Reading a strand-pairing interface: a minibinder against a LEA-2 domain protein from Kordia

The surface covered here is a strand of the target, flanked by part of a helix and two short loops. The strand offers its backbone for pairing and carries several positively charged side chains, while the helix adds a greasy patch. The target is a Late embryogenesis abundant protein LEA-2 subgroup domain-containing protein from Kordia, and the binder is a minibinder of 83 residues. Everything said here about structure and binding is computed; none of it has been measured.

Target sequence: MKKEILAVVGVGVLAIGYYSYKKYKVVKAIIQKLVVRPKDIKDVKLSLKKISFTISLELINNTHFDLGFTTGSIITLNNVKIYTPTGHLLADIKTNVSSLEIPAYGSYTITDLHVEMQTHSLLTQFDKMMEYIATNSLLYELTIVAFGKEFSIAT

Starting binder sequence: SIEKVKIYVFRNKKGIDIYIDIITKKNGQISVLIPYYDPDEDEIKGNAYFVDNEKEAEEVAQRLIKELEEKGSVLLEVENIKF

How does the starting binder hold on? Mostly through its fourth strand, which pairs backbone to backbone with the target strand: binder I44 with target L46, G46 with V44, A48 with I41, and F50 with K39. The F50 side chain also packs against target P38, K39, D40, I41 and N136. Binder N47 and Y49 lie against target K42, N47 also hydrogen-bonds to the backbone of target D43, and E43 rests on target S47. At the end of the strand, binder D52 forms a salt bridge with target R37. Binder I44 reaches target F126 and M130 on the helix, L33 packs on A134, and K25 and S31 hydrogen-bond to the backbones of T135 and A134. This binder is the first current lead.

What happens when D42->V, F50->M and D52->N are made together? This design is predicted to weaken binding greatly, so the current lead stays. F50 covers five target residues and D52 pairs with target R37, while D42 only grazes target S47. The new model settles on no reliable placement, so the replacement contacts cannot be read. Asparagine has no charge to offer R37, which may contribute, but the three effects cannot be separated.

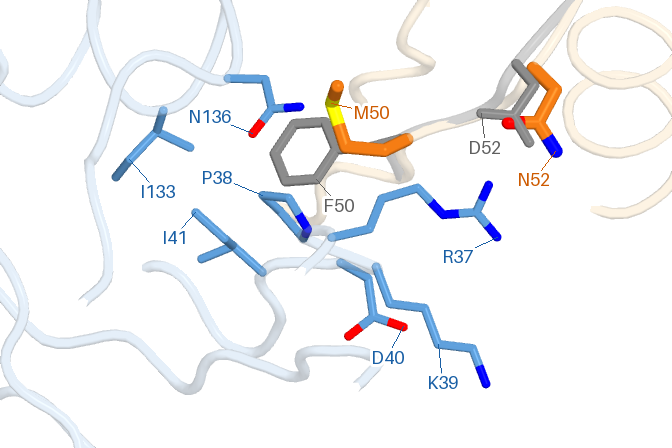
Binder substitutions F50->M and D52->N laid onto the earlier design's pose, with old side chains gray, new ones orange, and target residues including R37, P38, K39 and I41 blue. Each close-up shows one of several predicted models, with close polar atoms joined by dashes; a bond that most other predictions lack is treated as absent in the text.

What if the only substitution is V9->K, on the binder's first strand? It is predicted to strengthen binding by a large margin, and it becomes the current lead. Neither valine nor lysine at position 9 has a steady contact with the target. The substitution stands alone, so the gain belongs to it, but the contacts do not explain it.

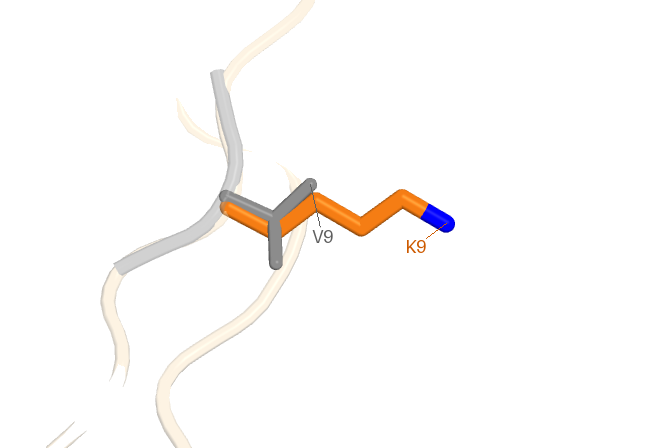
Binder substitution V9->K, with no target residue close enough to be drawn.

Next, three neighbors on the pairing strand change: I44->V, G46->A and Y49->N. Does the interface tolerate this? The design is predicted to weaken binding, and the lead is kept. Backbone pairing survives at 44 and 46, and A46 adds packing on target V44. However, V44 of the binder no longer reaches target M130, and N49 gives up Y49's packing on target K42 for faint contact with K39 and D40. Smaller side chains at 44 and 49 probably cover less of the target, though the trio hides each one's share.

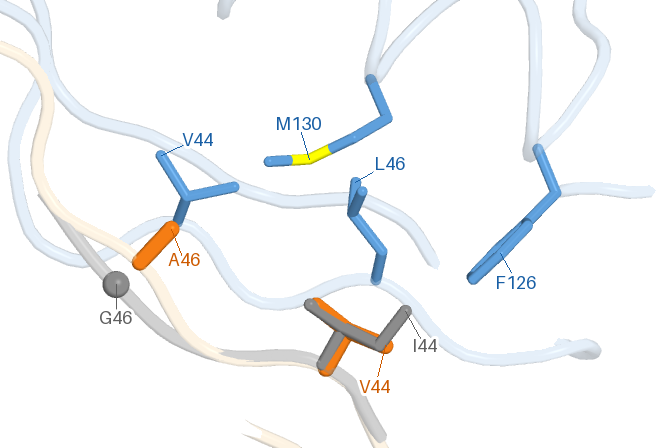
Binder substitutions I44->V and G46->A beside target V44, L46, F126 and M130.

Could the same strand accept E43->D, A48->S and F50->Q? This design is predicted to weaken binding greatly and is not carried forward. In the current lead, binder E43 packs on target K45 and S47, A48 pairs with the I41 backbone, and F50 covers its five-residue patch. With the substitutions, the predicted complex has no dependable arrangement. Exchanging an aromatic ring for a polar glutamine is a plausible part of the problem, but not a proven one.

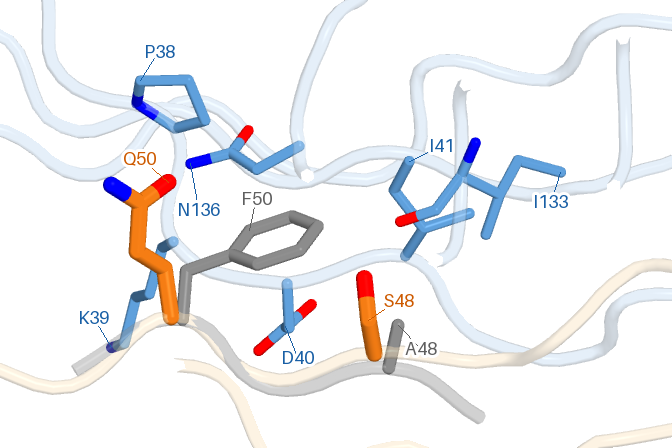
Binder substitutions F50->Q and A48->S laid onto the earlier design's pose, near target P38, K39, D40, I41, I133 and N136.

Does trimming I22->V on the second strand matter? It is predicted to leave binding about unchanged, so the lead remains. Position 22 has no steady target contact before or after, and the two side chains are similar in character.

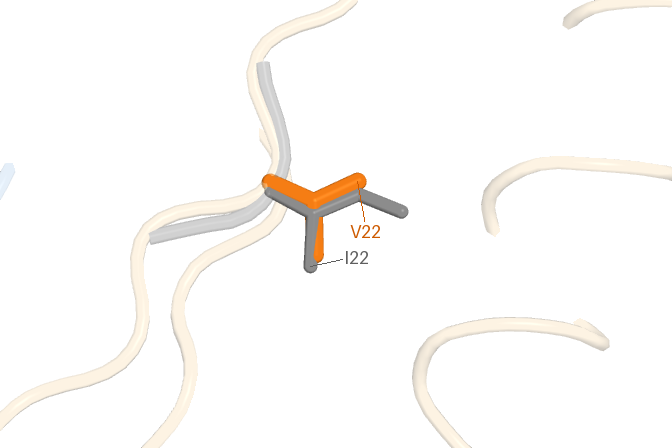
Binder substitution I22->V, with no target residue close enough to be drawn.

What about D42->E, E43->L and N47->Q, which lengthen two side chains and replace a charged one with a greasy one? Together they are predicted to weaken binding greatly, and the lead stands. E42 still only brushes target S47, and L43 keeps the packing on target K45 and S47. Q47 still packs on target K42 but loses N47's hydrogen bond to the D43 backbone. Binder I44 also loses target F126 and M130. The longer glutamine may suit the spot less well than asparagine, but the design does not isolate it.

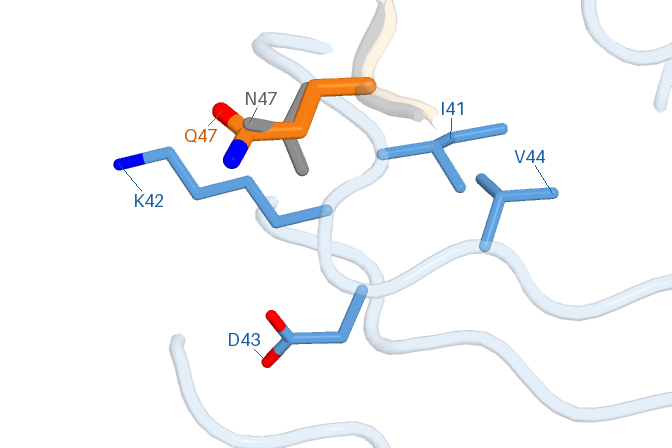
Binder substitution N47->Q near target I41, K42, D43 and V44.

Now consider N47->Y, F50->V and D52->Q. Can a larger ring at 47 make up for a smaller side chain at 50? The design is predicted to weaken binding greatly, leaving the lead in place. The original residues supply the D43 backbone hydrogen bond, the broad aromatic packing and the R37 salt bridge. No trustworthy interface emerges with the replacements. Valine is much smaller than phenylalanine and glutamine is uncharged, so both could plausibly hurt, in unknown proportion.

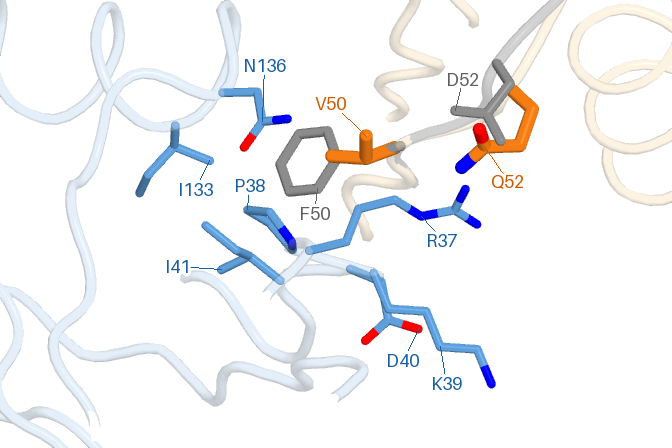
Binder substitutions F50->V and D52->Q laid onto the earlier design's pose, near target R37, P38, K39, D40, I41, I133 and N136.

Can substitutions away from the interface matter again? Here they are Y19->F, D21->K and E69->R. The design is predicted to strengthen binding, and all three are carried into the new current lead. None of these positions has a steady target contact in either version. Two of the substitutions turn a negative charge into a positive one, but nothing in the contacts shows why the set helps or which member matters.

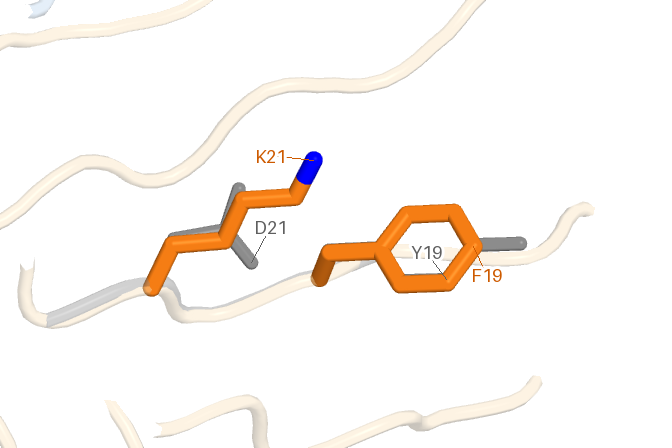
Binder substitutions Y19->F and D21->K, with no target residue close enough to be drawn.

G46->A returns, now with E3->K and L76->M. Does it fare differently in this company? The design is predicted to bind about as well as the current lead, which is therefore retained. A46 keeps its backbone pairing and packs on target V44. Binder I23 gains packing on target A134, while I44 loses M130. Positions 3 and 76 have no steady target contact. The mixed contact changes are at least compatible with a level result.

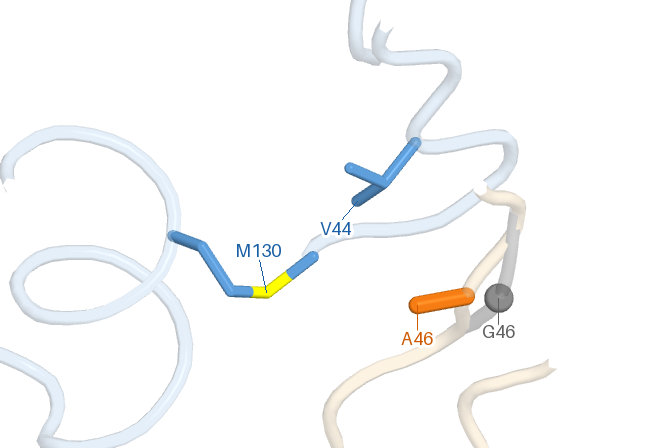
Binder substitution G46->A beside target V44 and M130.

Suppose E3->K and G46->A stay together, but P35->V takes the place of L76->M. What then? This design is predicted to strengthen binding, and its three substitutions enter the current lead. A46 retains the backbone pairing and now packs on both target V44 and M130. Binder I23 gains A134 and L33 gains M130, although I44 loses M130. The extra methyl group of alanine may help fill this greasy area. V35 itself has no steady target contact, and the comparison with the previous design cannot tell whether adding it or leaving L76 alone makes the difference.

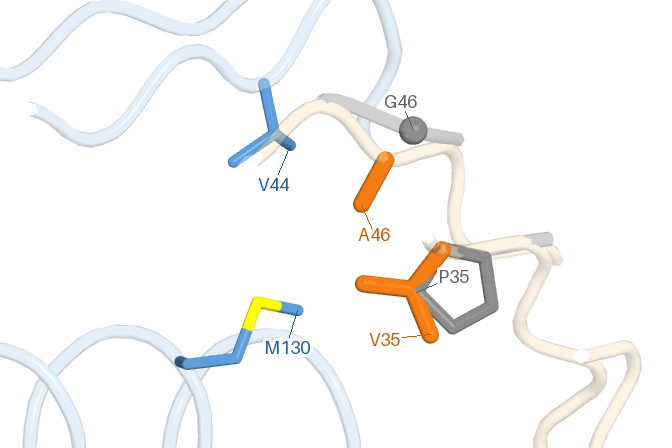
Binder substitutions G46->A and P35->V, with target V44 and M130 drawn.

Would a still larger ring at 50 do better? The next design combines F50->W with E43->A and A46->P. It is predicted to weaken binding, so the lead is unchanged. W50 keeps all of F50's contacts, adds packing on target I133 and hydrogen-bonds to that residue's backbone. A43 also keeps its packing. P46, however, loses the backbone pairing with target V44, as expected of proline, which lacks a backbone N-H. That loss may outweigh the gains, but tryptophan is never judged alone.

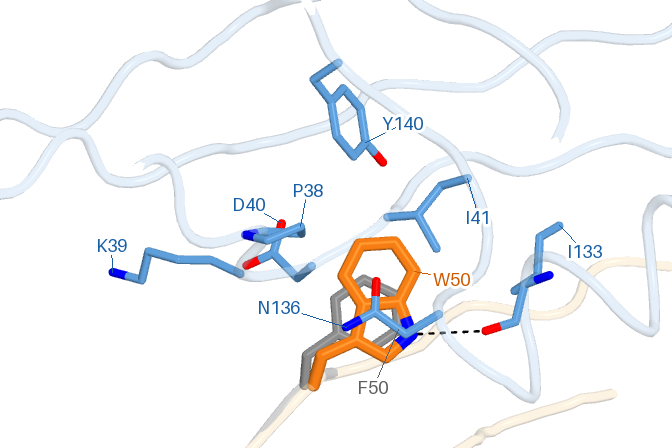
Binder substitution F50->W near target P38, K39, D40, I41, I133, N136 and Y140.

How much do Q29->E, E41->A and A61->V shift things? They are predicted to leave binding about the same, and the lead holds. E29 touches target T135 and N136 as lightly as Q29 does, and positions 41 and 61 have no steady target contact. Binder E43 loses S47, while binder K45 gains packing on target K45. With so little direct contact at the changed positions, a small effect is unsurprising.

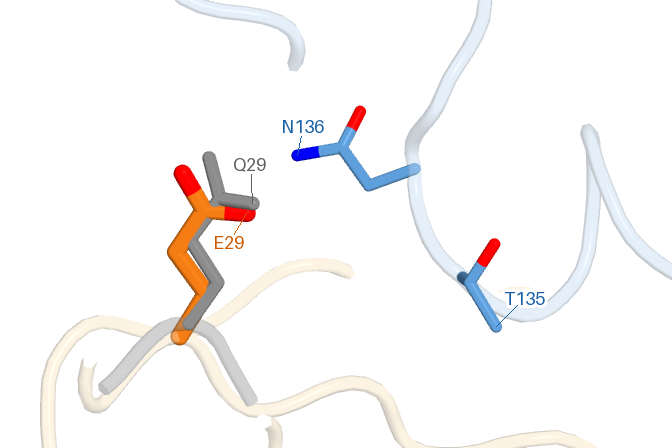
Binder substitution Q29->E near target T135 and N136.

Glutamine at 50 comes back in I2->A, K45->E and F50->Q. Can its polar group earn its place? The design is predicted to weaken binding greatly and is set aside. Q50 hydrogen-bonds to target N136 and its backbone bonds to D40, but it packs only on K39 and loses the backbone pairing there. A2 drops a slight touch on target T135, and E45 keeps only light contacts. Lost aromatic coverage is a likely contributor, though three substitutions share the result.

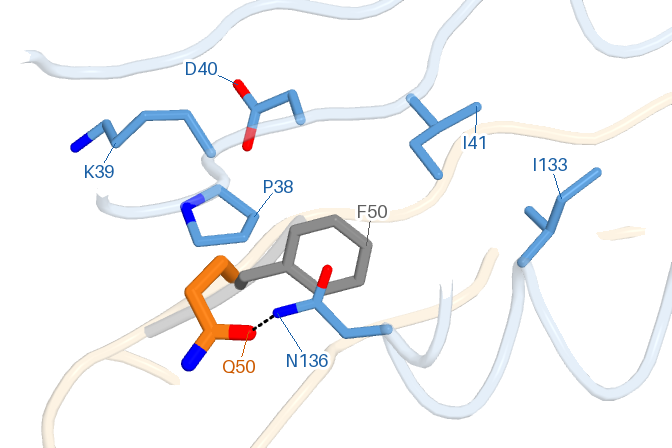
Binder substitution F50->Q near target P38, K39, D40, I41, I133 and N136.

What follows from I23->K, A46->V and D52->P? The design is predicted to weaken binding, and the current lead survives. V46 preserves both the backbone pairing and the packing on target V44 and M130. K23 merely grazes target A134, where I23 packed, and P52 cannot form the salt bridge with R37. Those two losses are the more visible suspects, but neither is isolated.

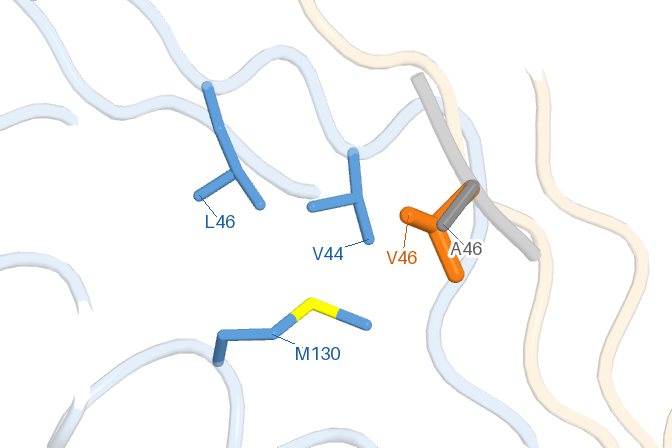
Binder substitution A46->V beside target V44, L46 and M130.

Is there room for bulk along the paired strand, with Q29->T, A46->H and A48->Y? The design is predicted to weaken binding greatly, so nothing changes in the lead. Both alanines pair through their backbones, A46 with target V44 and A48 with I41. The altered complex gives no firm placement to compare. Large rings may crowd this strand, but that remains an inference.

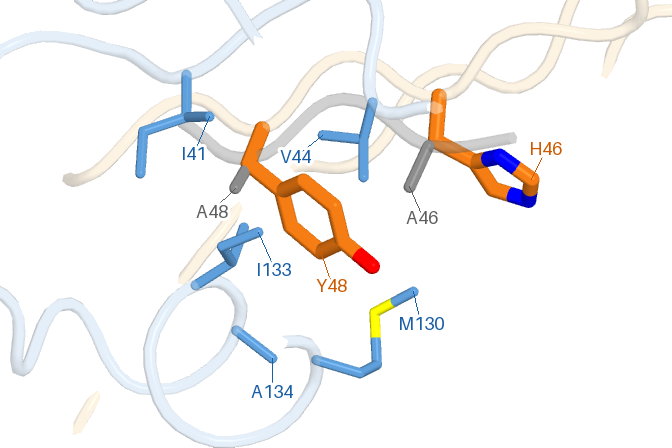
Binder substitutions A48->Y and A46->H near target I41, V44, M130, I133 and A134.

What does the charge at position 43 contribute? E43->N tests it alone. Binding is predicted to stay about the same, and the lead is kept. N43 still packs on target S47 but no longer on K45, while binder K45 gains packing on target K45. The negative charge therefore does not appear essential here.

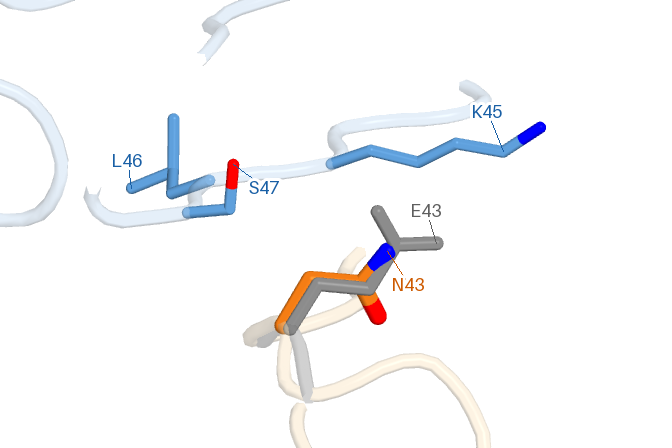
Binder substitution E43->N near target K45, L46 and S47.

Finally for this strand and its neighbor, can L33->T, E43->D and F50->S be absorbed? The design is predicted to weaken binding greatly and is not adopted. T33 keeps target A134 but loses M130, D43 keeps S47 but loses K45, and S50 packs only on K39, with a backbone hydrogen bond to D40 replacing the pairing with K39. Serine and threonine are smaller and more polar than the residues they replace, which probably costs greasy coverage.

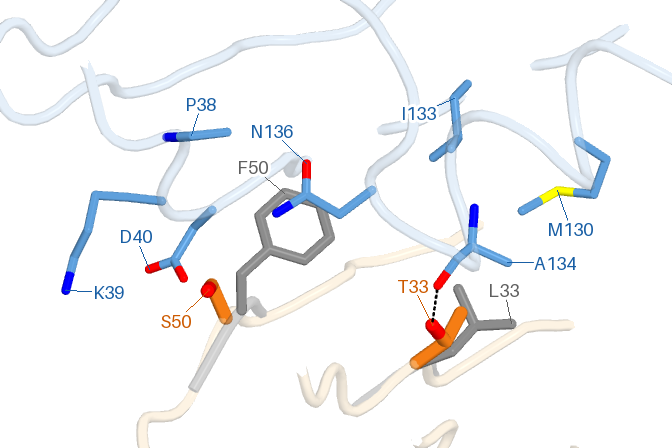
Binder substitutions F50->S and L33->T near target P38, K39, D40, M130, I133, A134 and N136.

The best design overall is the one carrying V9->K, Y19->F, D21->K, E69->R, E3->K, P35->V and G46->A. It is predicted to bind far more strongly than the starting binder.

Final binder sequence: SIKKVKIYKFRNKKGIDIFIKIITKKNGQISVLIVYYDPDEDEIKANAYFVDNEKEAEEVAQRLIKELREKGSVLLEVENIKF

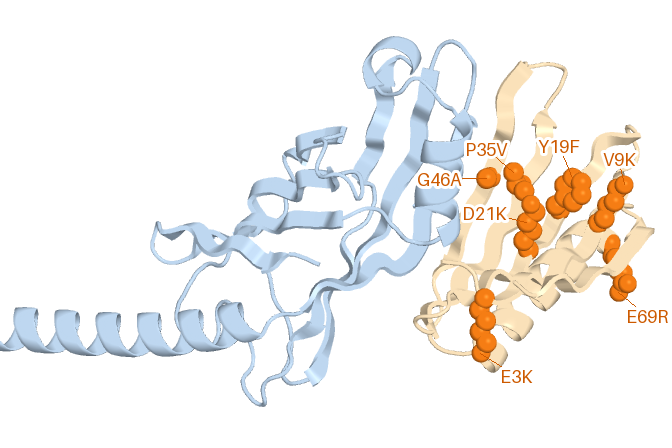
The whole final complex, with the target pale blue, the binder pale orange, and side chains that differ from the start shown as orange spheres.

What does this target want from a binder? The predictions favor a strand that pairs with the target's own strand, with a large aromatic side chain at binder position 50. Phenylalanine is the best supported choice: methionine, valine, glutamine and serine all appear in much weaker designs, though always with other substitutions. Tryptophan remains open, because it was paired with a proline at 46. Position 46 favors a small residue that keeps its backbone pairing. Alanine works in the best design, valine is unresolved, and proline is best avoided. Position 48 also looks suited to alanine, with less certainty.

Near target R37, an acid at 52 is the safer choice, since every design without it is predicted to be weaker, never in isolation. Asparagine at 47 and tyrosine at 49 deserve keeping for similar, equally tentative reasons. Greasy side chains at 23, 33 and 44 suit target A134, M130 and F126, whereas position 43 tolerates asparagine. Finally, the interface is not the whole story: lysine at 9 brings a large predicted gain without touching the target, so positions outside the contact surface merit testing even when no contact can explain their effect.